# Designing a minibinder against a DUF4143 domain

The target is a DUF4143 domain-containing protein from Pseudomonadota.

Target sequence: MIENLLVCASTKAQGYFYRTSGGAEIDLLLSWPDGSLWAIEIKRSLSPKLERGFHAACADLAPTRKFVVYPGAERYRLAADIEAISLEDMATELVAATS

Starting binder sequence: GPPDSSKLYPLFPPDGEGLVDASASSKARMKQLERLLRSSASFLQFLVQASEMSVSDGKMSAIADVNGVRYRVDADAKKKTVSVRELQ

Structure prediction before any mutation:
């Protein structure tokens, strides 16, 4: 109880792995204190593609922001509301969101 | 609607318990963390839980408590290197 209150007093997000029996899946889901929800998928390809499990999870959860972290350096719009982003640019977003 | 918490699986427990073998030497614990943090998902979640973090010139660093012990983590995503140092 008390430890949960200390964690809840933090300005930091809580991070989760999301998975259902139906195959919906998100590698990293961040729940922010203001109610924002970020869905982050991790891909190893320089030409990342999103799979059915990610789309199903986003339909379940309606995240406020969506990212694909991949090994390339360029940040670009993979789809209308989904950004492909480098690990270091994703970390920069996390620093900005927690300040 | 709001996420069903029964489908959410924390990558890091809130106090870091169980991430490393508490009975292991400091060197072994640092190696366990280095192995864990090679995964981008684990590394990003570690950054979110850190008390201090920075990103500069493609290098990332963070300080966090794991099971009552302070660690500094330094990473370079391009070189795919992670190093962990126990503080104090």
């Amino acid at each position: 109880m008390i430890e949960n209150l200390l964690v809840c007093a933090s300005t930091k997000a809580q991070g989760y792995f999301y998975r259902t029996s139906g195959g919906a899946e998100i590698d990293l889901l961040l729940s922010w204190p203001d109610g924002s929800l970020w869905a982050i998928e991790i891909k190893r390809s320089l030409s990342p593609k999103l799979e059915r499990g990610f789309h199903a999870a986003c339909a379940d959860l309606a995240p406020t922001r969506k990212f694909v972290v991949y090994p390339g350096a360029e940040r670009y719009r993979l789809a209308a509301d989904i950004e492909a982003i480098s690990l270091e640019d994703m970390a920069t977003e996390l620093v900005a969101a927690t300040s | 609607g709001p996420p069903d918490s029964s489908k959410l699986y924390p990558l890091f427990p809130p106090d870091g318990e169980g991430l490393v073998d508490a009975s292991a030497s400091s060197k072994a614990r640092m190696k366990q963390l280095e192995r864990l943090l090679r995964s981008s998902a684990s590394f990003l979640q570690f950054l979110v839980q850190a008390s201090e973090m920075s990103v500069s010139d493609g290098k990332m660093s963070a300080i966090a408590d794991v099971n009552g012990v302070r660690y500094r983590v330094d990473a370079d995503a391009k070189k795919k290197t992670v190093s962990v140092r126990e503080l104090q």

Every structure and every conclusion about binding here comes from computational prediction, not from measurement.

## The binder's second helix

Before the binder mutation Leu47Phe goes on the order sheet, is it predicted to hurt binding? No, it is predicted to help greatly. From the binder's second helix, Leu47 touches only the target's Ala91, whereas Phe47 also reaches Leu94 and Val95. The broad, nonpolar ring probably covers this hydrophobic stretch of target helix more fully. This design becomes the parent, the best so far and the base for further mutations.

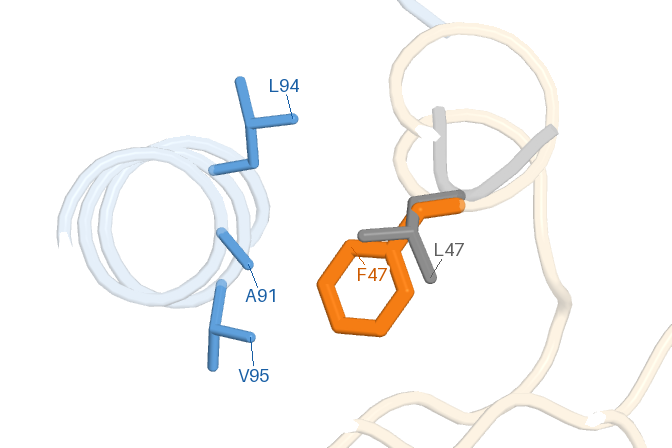
Leu47Phe beside target Ala91, Leu94 and Val95, with the old side chain gray, the new one orange and target residues blue. The close-ups each come from a single predicted structure, whose polar contacts are dashed; the description keeps to bonds found in a majority of the models.

True or false: relative to the parent, Ser40Pro with Gln49Asn is predicted to favor binding? True. Both sit in the second helix. Pro40 rests against target Ile42, as serine did, and may suit that nonpolar neighbor better. Asn49 keeps hydrogen bonds to the target's Lys12–Ala13 loop and adds contact with target Thr11. Neither mutation can be credited alone, and both pass into the new parent.

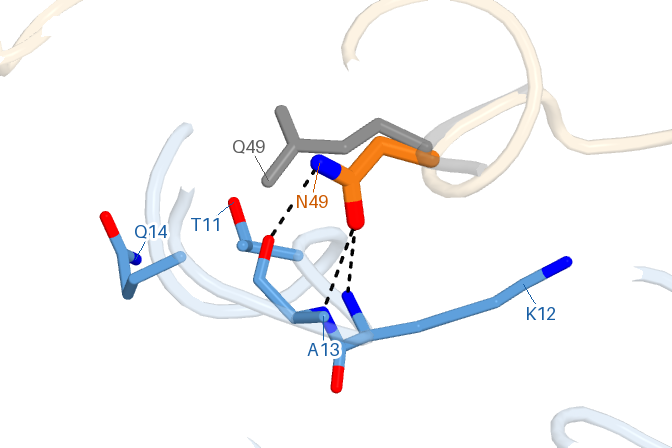
Gln49Asn beside target Thr11, Lys12, Ala13 and Gln14.

Good or bad for predicted binding: Asp15Met with Phe47Tyr? Bad, and the parent stands. Binder position 15, in a loop, only grazes the target with either residue. Tyr47 keeps target Ala91 but loses Leu94 and Val95. Its added hydroxyl may be unwelcome on that hydrophobic surface, though the paired mutation leaves the cause uncertain.

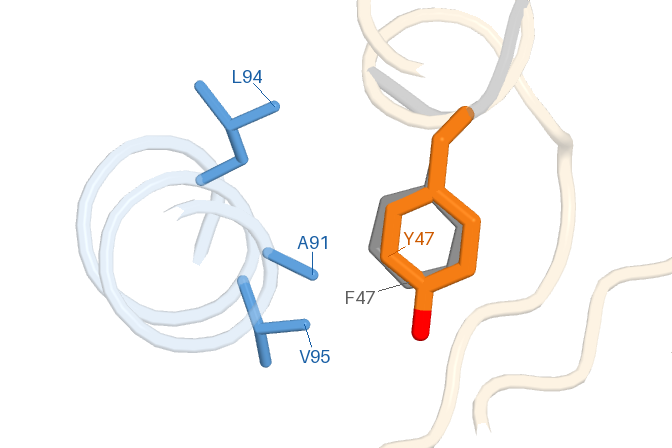
Phe47Tyr beside target Ala91, Leu94 and Val95.

## Loop and helix contacts

Would ordering Leu11Asn with Ala41Ser mean weaker predicted binding? No, the pair is essentially neutral and is not kept. In the loop after the binder's first strand, Asn11 still touches target Tyr16 and gains Leu28, but loses leucine's backbone hydrogen bond to Gly15. Position 41, in the second helix, stays marginal. The binder shifts on the target, and contacts gained elsewhere may offset those lost.

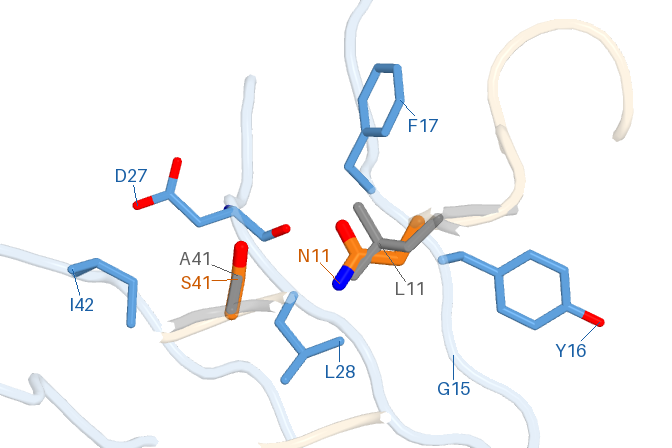
Leu11Asn and Ala41Ser with target Gly15, Tyr16, Phe17, Asp27, Leu28 and Ile42.

True or false: Pro10Asp, Val48Trp and Gly58Lys together improve predicted binding? False; they strongly disfavor it and are dropped. In the first strand, Asp10 gives up proline's contact with target Tyr16. In the second helix, Trp48 extends valine's contacts with target Ala13, Trp32 and Leu94 to Lys12, Leu30 and Thr98, while Lys58, in a loop, swaps a backbone hydrogen bond to target Glu88 for a salt bridge. More contacts need not mean a better fit: the bulky tryptophan may displace its neighbors, since binder Leu8 and Pro40 also lose contacts.

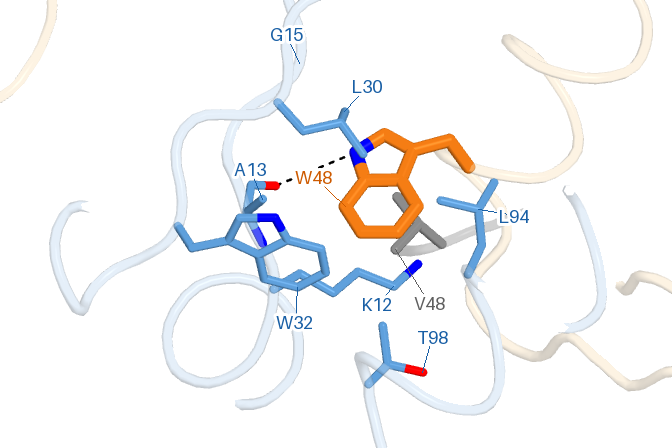
Val48Trp among target Lys12, Ala13, Gly15, Leu30, Trp32, Leu94 and Thr98.

Is Ala50Trp good or bad for predicted binding? Very bad, so alanine stays. Binder Ala50, in the loop after the second helix, makes a backbone hydrogen bond to target Lys12. Trp50 finds no lasting contact, and neighboring Asn49 loses its own bond to Lys12. The large ring may disturb the loop, but the contacts alone do not explain so large a drop.

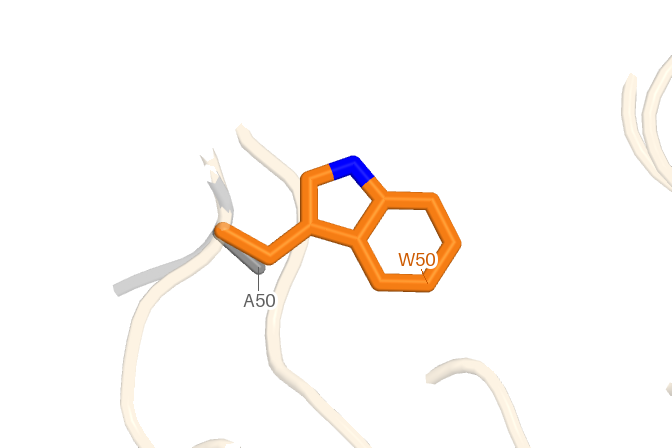
Ala50Trp, with no target residue near enough to be drawn.

Before Arg38Ser and Gln45Glu go on the order sheet, are they expected to hurt binding? No, they are essentially neutral, and the parent is unchanged. Position 38, in the first helix, makes no lasting target contact either way. In the second helix, Glu45 lies against target Gly15, as glutamine does, and adds a hydrogen bond to its backbone. Such a bond may barely repay the cost of stripping water from a charged group.

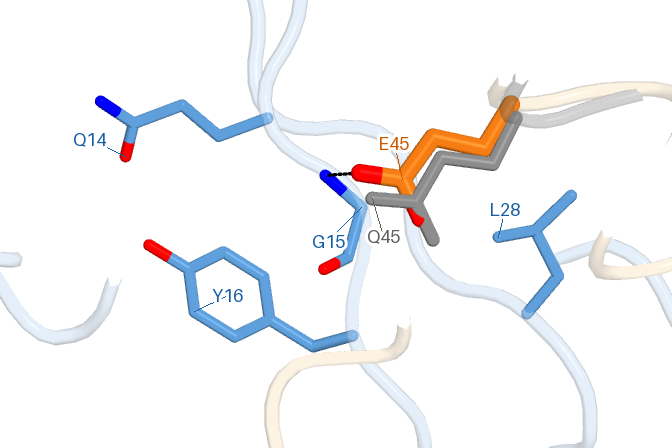
Gln45Glu beside target Gln14, Gly15, Tyr16 and Leu28.

True or false: Leu44Arg would favor binding in the model? False; it is strongly disfavored and discarded. Leu44 projects from the binder's second helix into a hydrophobic cluster of target Leu28, Leu87, Met90 and Leu94. With arginine, no reliable bound arrangement emerges. Burying a long, charged side chain among these residues is probably too costly.

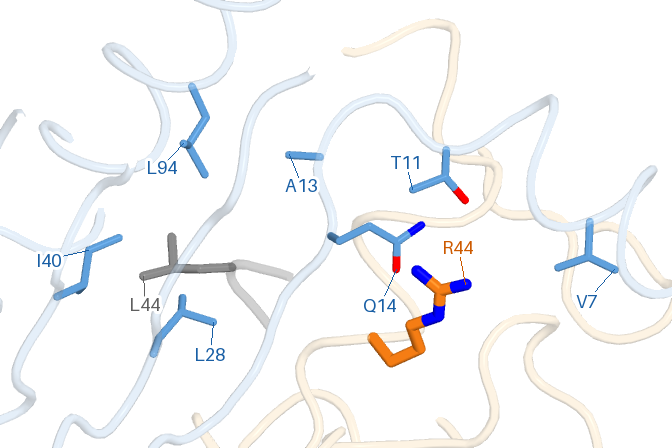
Leu44Arg laid onto the parent's pose, with target Val7, Thr11, Ala13, Gln14, Leu28, Ile40 and Leu94.

Good or bad for modelled binding: Leu11Arg with Leu44Ile? Neither, and the parent stays. Ile44 keeps all of leucine's partners and adds target Ile40, consistent with a pocket that accepts aliphatic side chains of this size. Arg11 retains the backbone bond to target Gly15 and contact with Tyr16, adding Phe17, Leu28 and a hydrogen bond to the Asp27 backbone. This loop position seems able to accommodate a charge.

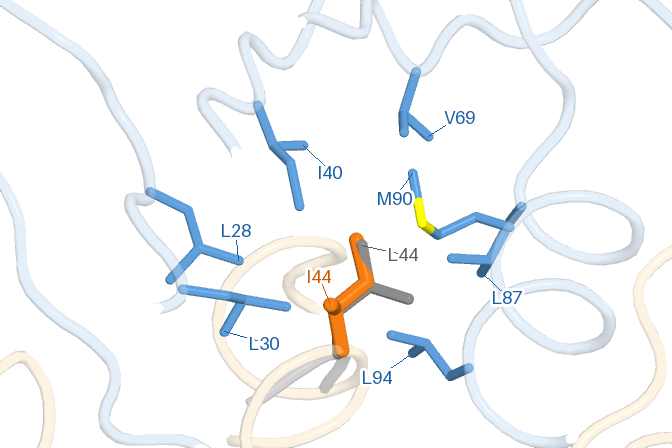
Leu44Ile among target Leu28, Leu30, Ile40, Val69, Leu87, Met90 and Leu94.

Would an order for Leu11Tyr, Phe47Trp and Val48Arg cost predicted binding? Yes, it suffers severely, and all are dropped. The complex is too uncertain for new contacts to be read. Arg48 would bring charge to where valine meets target Ala13, Trp32 and Leu94, and Trp47 may be too large for the neighboring patch. Tyr11 adds bulk near target Tyr16, and its share cannot be separated.

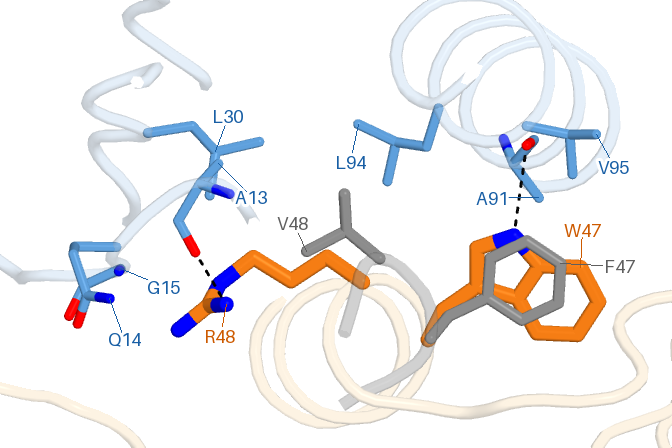
Val48Arg and Phe47Trp with target Ala13, Gln14, Gly15, Leu30, Ala91, Leu94 and Val95.

## The binder's strands and their neighbors

True or false: Leu8Val, Val48Leu and Met53Glu together favor predicted binding? False; they disfavor it sharply and are not kept. In the first strand, Val8 preserves contact with target Tyr16 and Tyr18. Leu48 loses target Leu94, as does neighboring Phe47, while Glu53, in the second strand, only brushes the Val95 and Thr98 that methionine lay against. Looser packing along this target helix is a plausible cause.

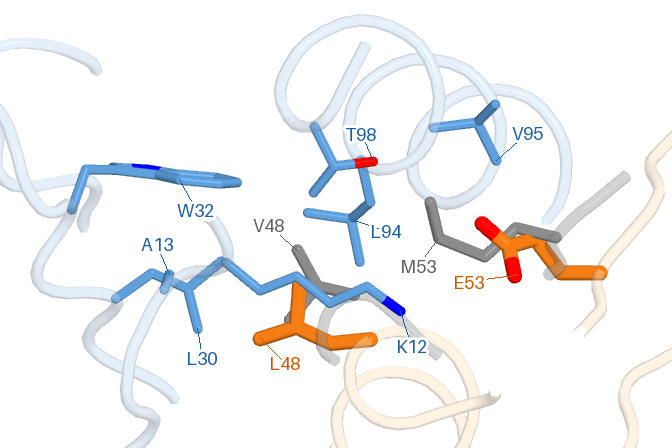
Val48Leu and Met53Glu with target Lys12, Ala13, Leu30, Trp32, Leu94, Val95 and Thr98.

Are Leu8Ile, Met53Lys and Ala77Met good or bad for predicted binding? Neither, so the parent stands. Ile8 meets the same target tyrosines as leucine. Lys53 keeps target Val95 and hydrogen-bonds to Thr98, and Met77, in a loop, reaches target Leu87 where alanine only grazed Glu88. Binder Asn49 and Ala50 lose their hydrogen bonds to target Lys12 with no net penalty, so those bonds appear dispensable.

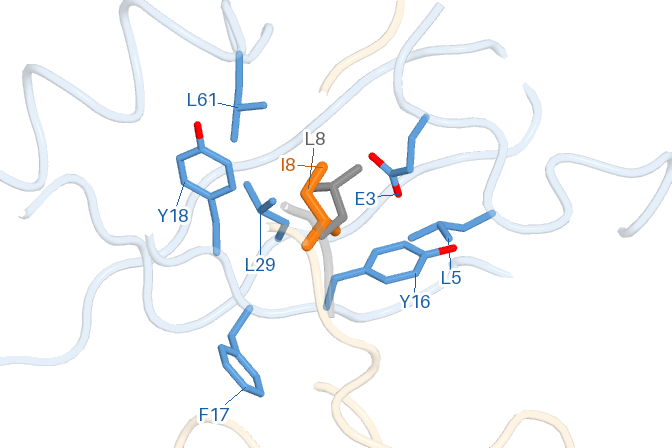
Leu8Ile with target Glu3, Leu5, Tyr16, Phe17, Tyr18, Leu29 and Leu61.

Before Lys7Arg, Pro40Met and Met60Tyr are ordered, are they expected to hurt? Yes, predicted binding suffers, and they are dropped. Arg7, just before the first strand, keeps lysine's contacts with target Tyr18, Arg19 and Thr20. Met40 reaches beyond target Ile42 to Val69 and Leu87, and Tyr60, in the third strand, adds Glu88 to methionine's Leu87 and Ala91. However, the binder shifts, with Phe47 losing target Leu94 and Val48 losing Ala13. The extra bulk may lever the second helix out of place.

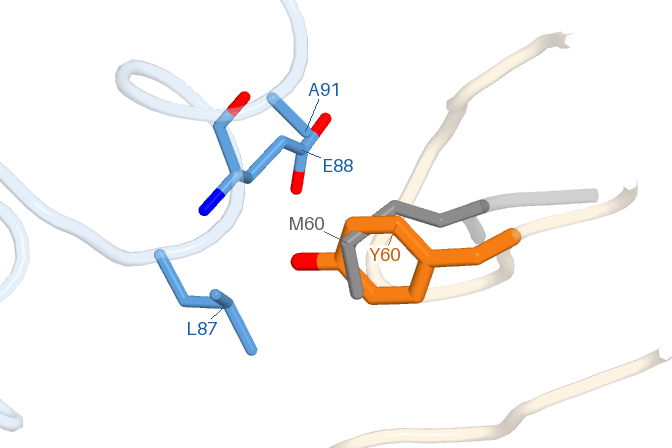
Met60Tyr beside target Leu87, Glu88 and Ala91.

True or false: Tyr9Phe, Gln45Asn and Met53Lys together favor predicted binding? True, and this design becomes the parent. In the first strand, Phe9 keeps tyrosine's packing and backbone pairing with target Phe17, so the hydroxyl seems unnecessary. The shorter Asn45 trades target Gly15 for Leu28, and binder Val48 gains Leu30. Lys53 touches target Val95 and Thr98 and hydrogen-bonds to the latter, plausibly using both its nonpolar stem and its polar tip. It also appeared in a neutral round, so it cannot simply take the credit.

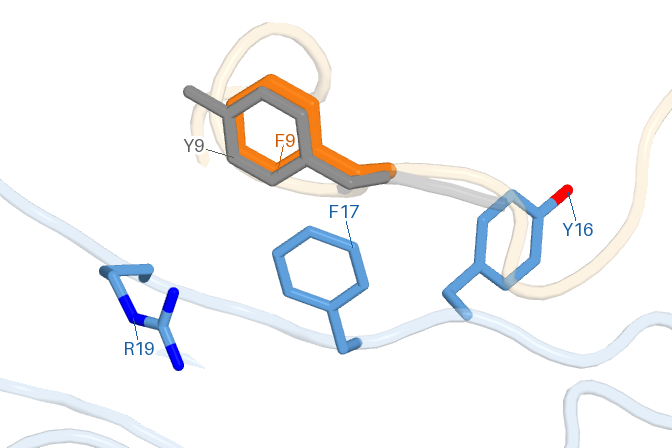
Tyr9Phe beside target Tyr16, Phe17 and Arg19.

Good or bad for computed binding: Phe9Leu, Val48Ile and Lys53Met? Very bad, and none is kept. Leu9 still pairs with target Phe17, but nearby binder Lys7 loses its backbone bond to Arg19. Ile48 gains target Thr98 while losing Ala13 and Leu30, and Met53 loses Val95 and the hydrogen bond to Thr98. Even one extra carbon at position 48 may spoil the fit, though the round does not isolate it.

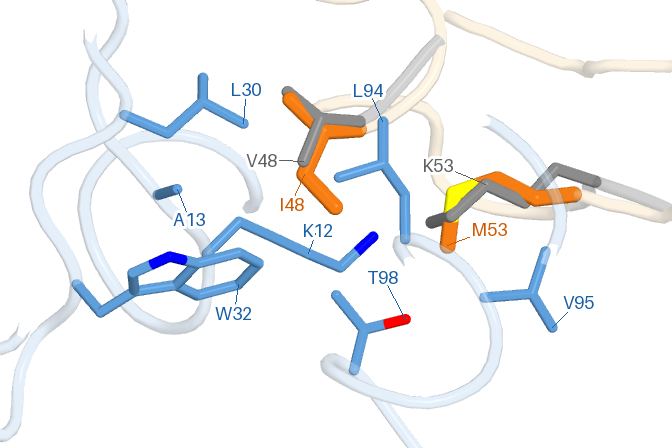
Val48Ile and Lys53Met with target Lys12, Ala13, Leu30, Trp32, Leu94, Val95 and Thr98.

## The end of the second helix

If Asn49Leu goes on the order sheet, does predicted binding suffer? No, it is essentially neutral, and asparagine stays. Binder Asn49 touches target Lys12 and hydrogen-bonds to the Ala13 backbone. Leucine's side chain cannot make that bond and merely skims Ala13, suggesting that the bond contributes little.

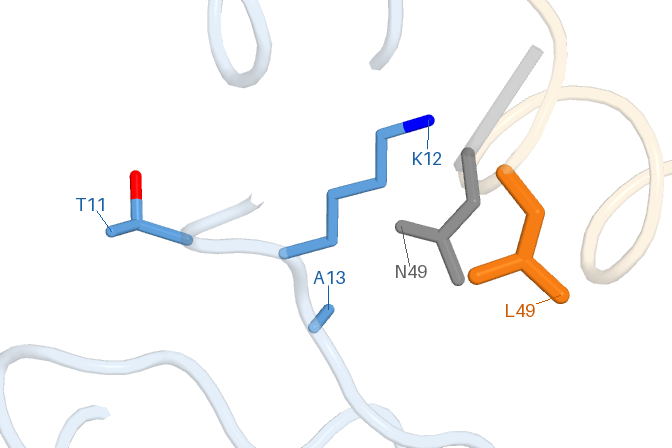
Asn49Leu beside target Thr11, Lys12 and Ala13.

True or false: Phe47Leu is expected to favor binding relative to the parent? False; it strongly disfavors it, so phenylalanine stays. Leucine again reaches only target Ala91, giving up Leu94 and Val95. This reversal of the first round supports the inference that the ring's coverage matters, even with the later mutations in place.

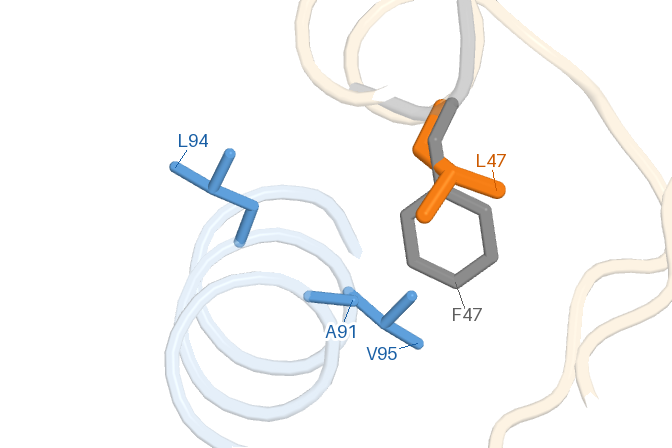
Phe47Leu beside target Ala91, Leu94 and Val95.

Good or bad for predicted binding: Asn49Leu with Asp57Lys? Neither, and the parent stands. Leu49 touches target Lys12 but lacks the bond to Ala13. In a binder loop, Lys57 makes a backbone hydrogen bond to target Glu88, which aspartate only grazed. No salt bridge appears, which may be why reversing the charge achieves so little.

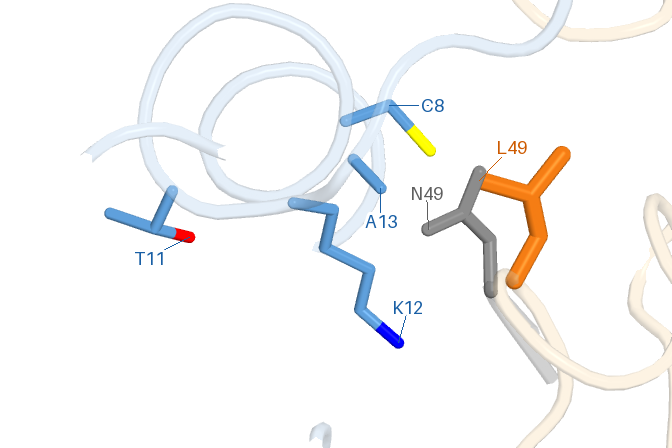
Asn49Leu with target Cys8, Thr11, Lys12 and Ala13.

Would ordering Asn49Ile hurt predicted binding? No, it is essentially neutral and is not carried forward. Ile49 gives up asparagine's contacts with target Lys12 and Ala13 and makes no lasting ones of its own. As with leucine, the result suggests that this position bears little of the load.

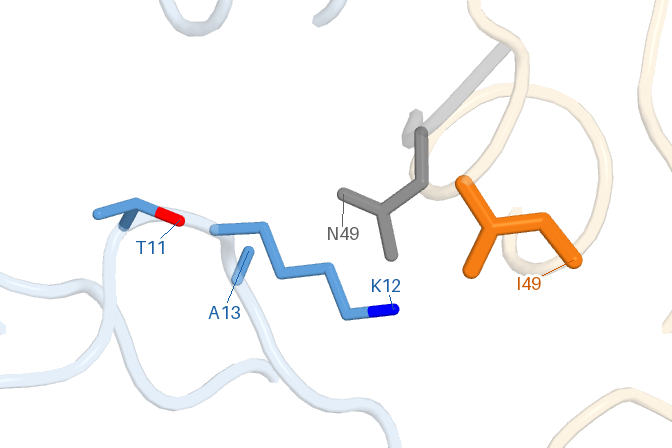
Asn49Ile beside target Thr11, Lys12 and Ala13.

## What the target wants

The best design overall comes from round 14 and carries Tyr9Phe, Ser40Pro, Gln45Asn, Leu47Phe, Gln49Asn and Met53Lys. It is predicted to bind far better than the starting design, with a confidently modelled interface.

Final binder sequence: GPPDSSKLFPLFPPDGEGLVDASASSKARMKQLERLLRSPASFLNFFVNASEKSVSDGKMSAIADVNGVRYRVDADAKKKTVSVRELQ

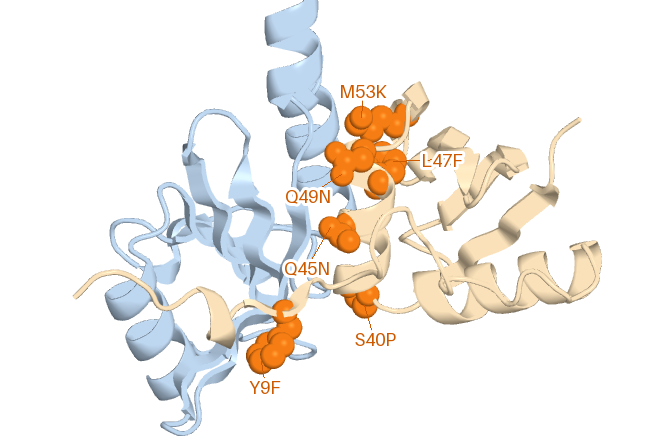
The final complex, with the target pale blue, the binder pale orange and side chains that differ from the start as orange spheres.

The predictions favor a closely fitted hydrophobic face on the binder's second helix. Phe47, against target Ala91, Leu94 and Val95, has the clearest support. Position 44 suits leucine or isoleucine, in the cluster of target Leu28, Leu87, Met90 and Leu94. Position 48 appears to want valine, against target Ala13, Leu30, Trp32 and Leu94: every larger replacement fares much worse, although always alongside other mutations.

Around this core, the favored design pairs binder residues 7 to 11 with the target backbone from Gly15 to Arg19, with an aliphatic residue at 8 and an aromatic one at 9. Binder Pro40 meets target Ile42, Asn45 meets Leu28, Lys53 meets Val95 and Thr98, and Met60 meets Leu87 and Ala91. Binder positions 11, 38, 49 and 57 appear more forgiving.

The predictions argue against arginine at binder position 44, tryptophan at 50 and leucine at 47. Less certainly, they disfavor tyrosine or tryptophan at 47, glutamate at 53, and added bulk at 40 and 60. Extra peripheral contacts seem a poor trade whenever they loosen the helix's packing on target Leu94.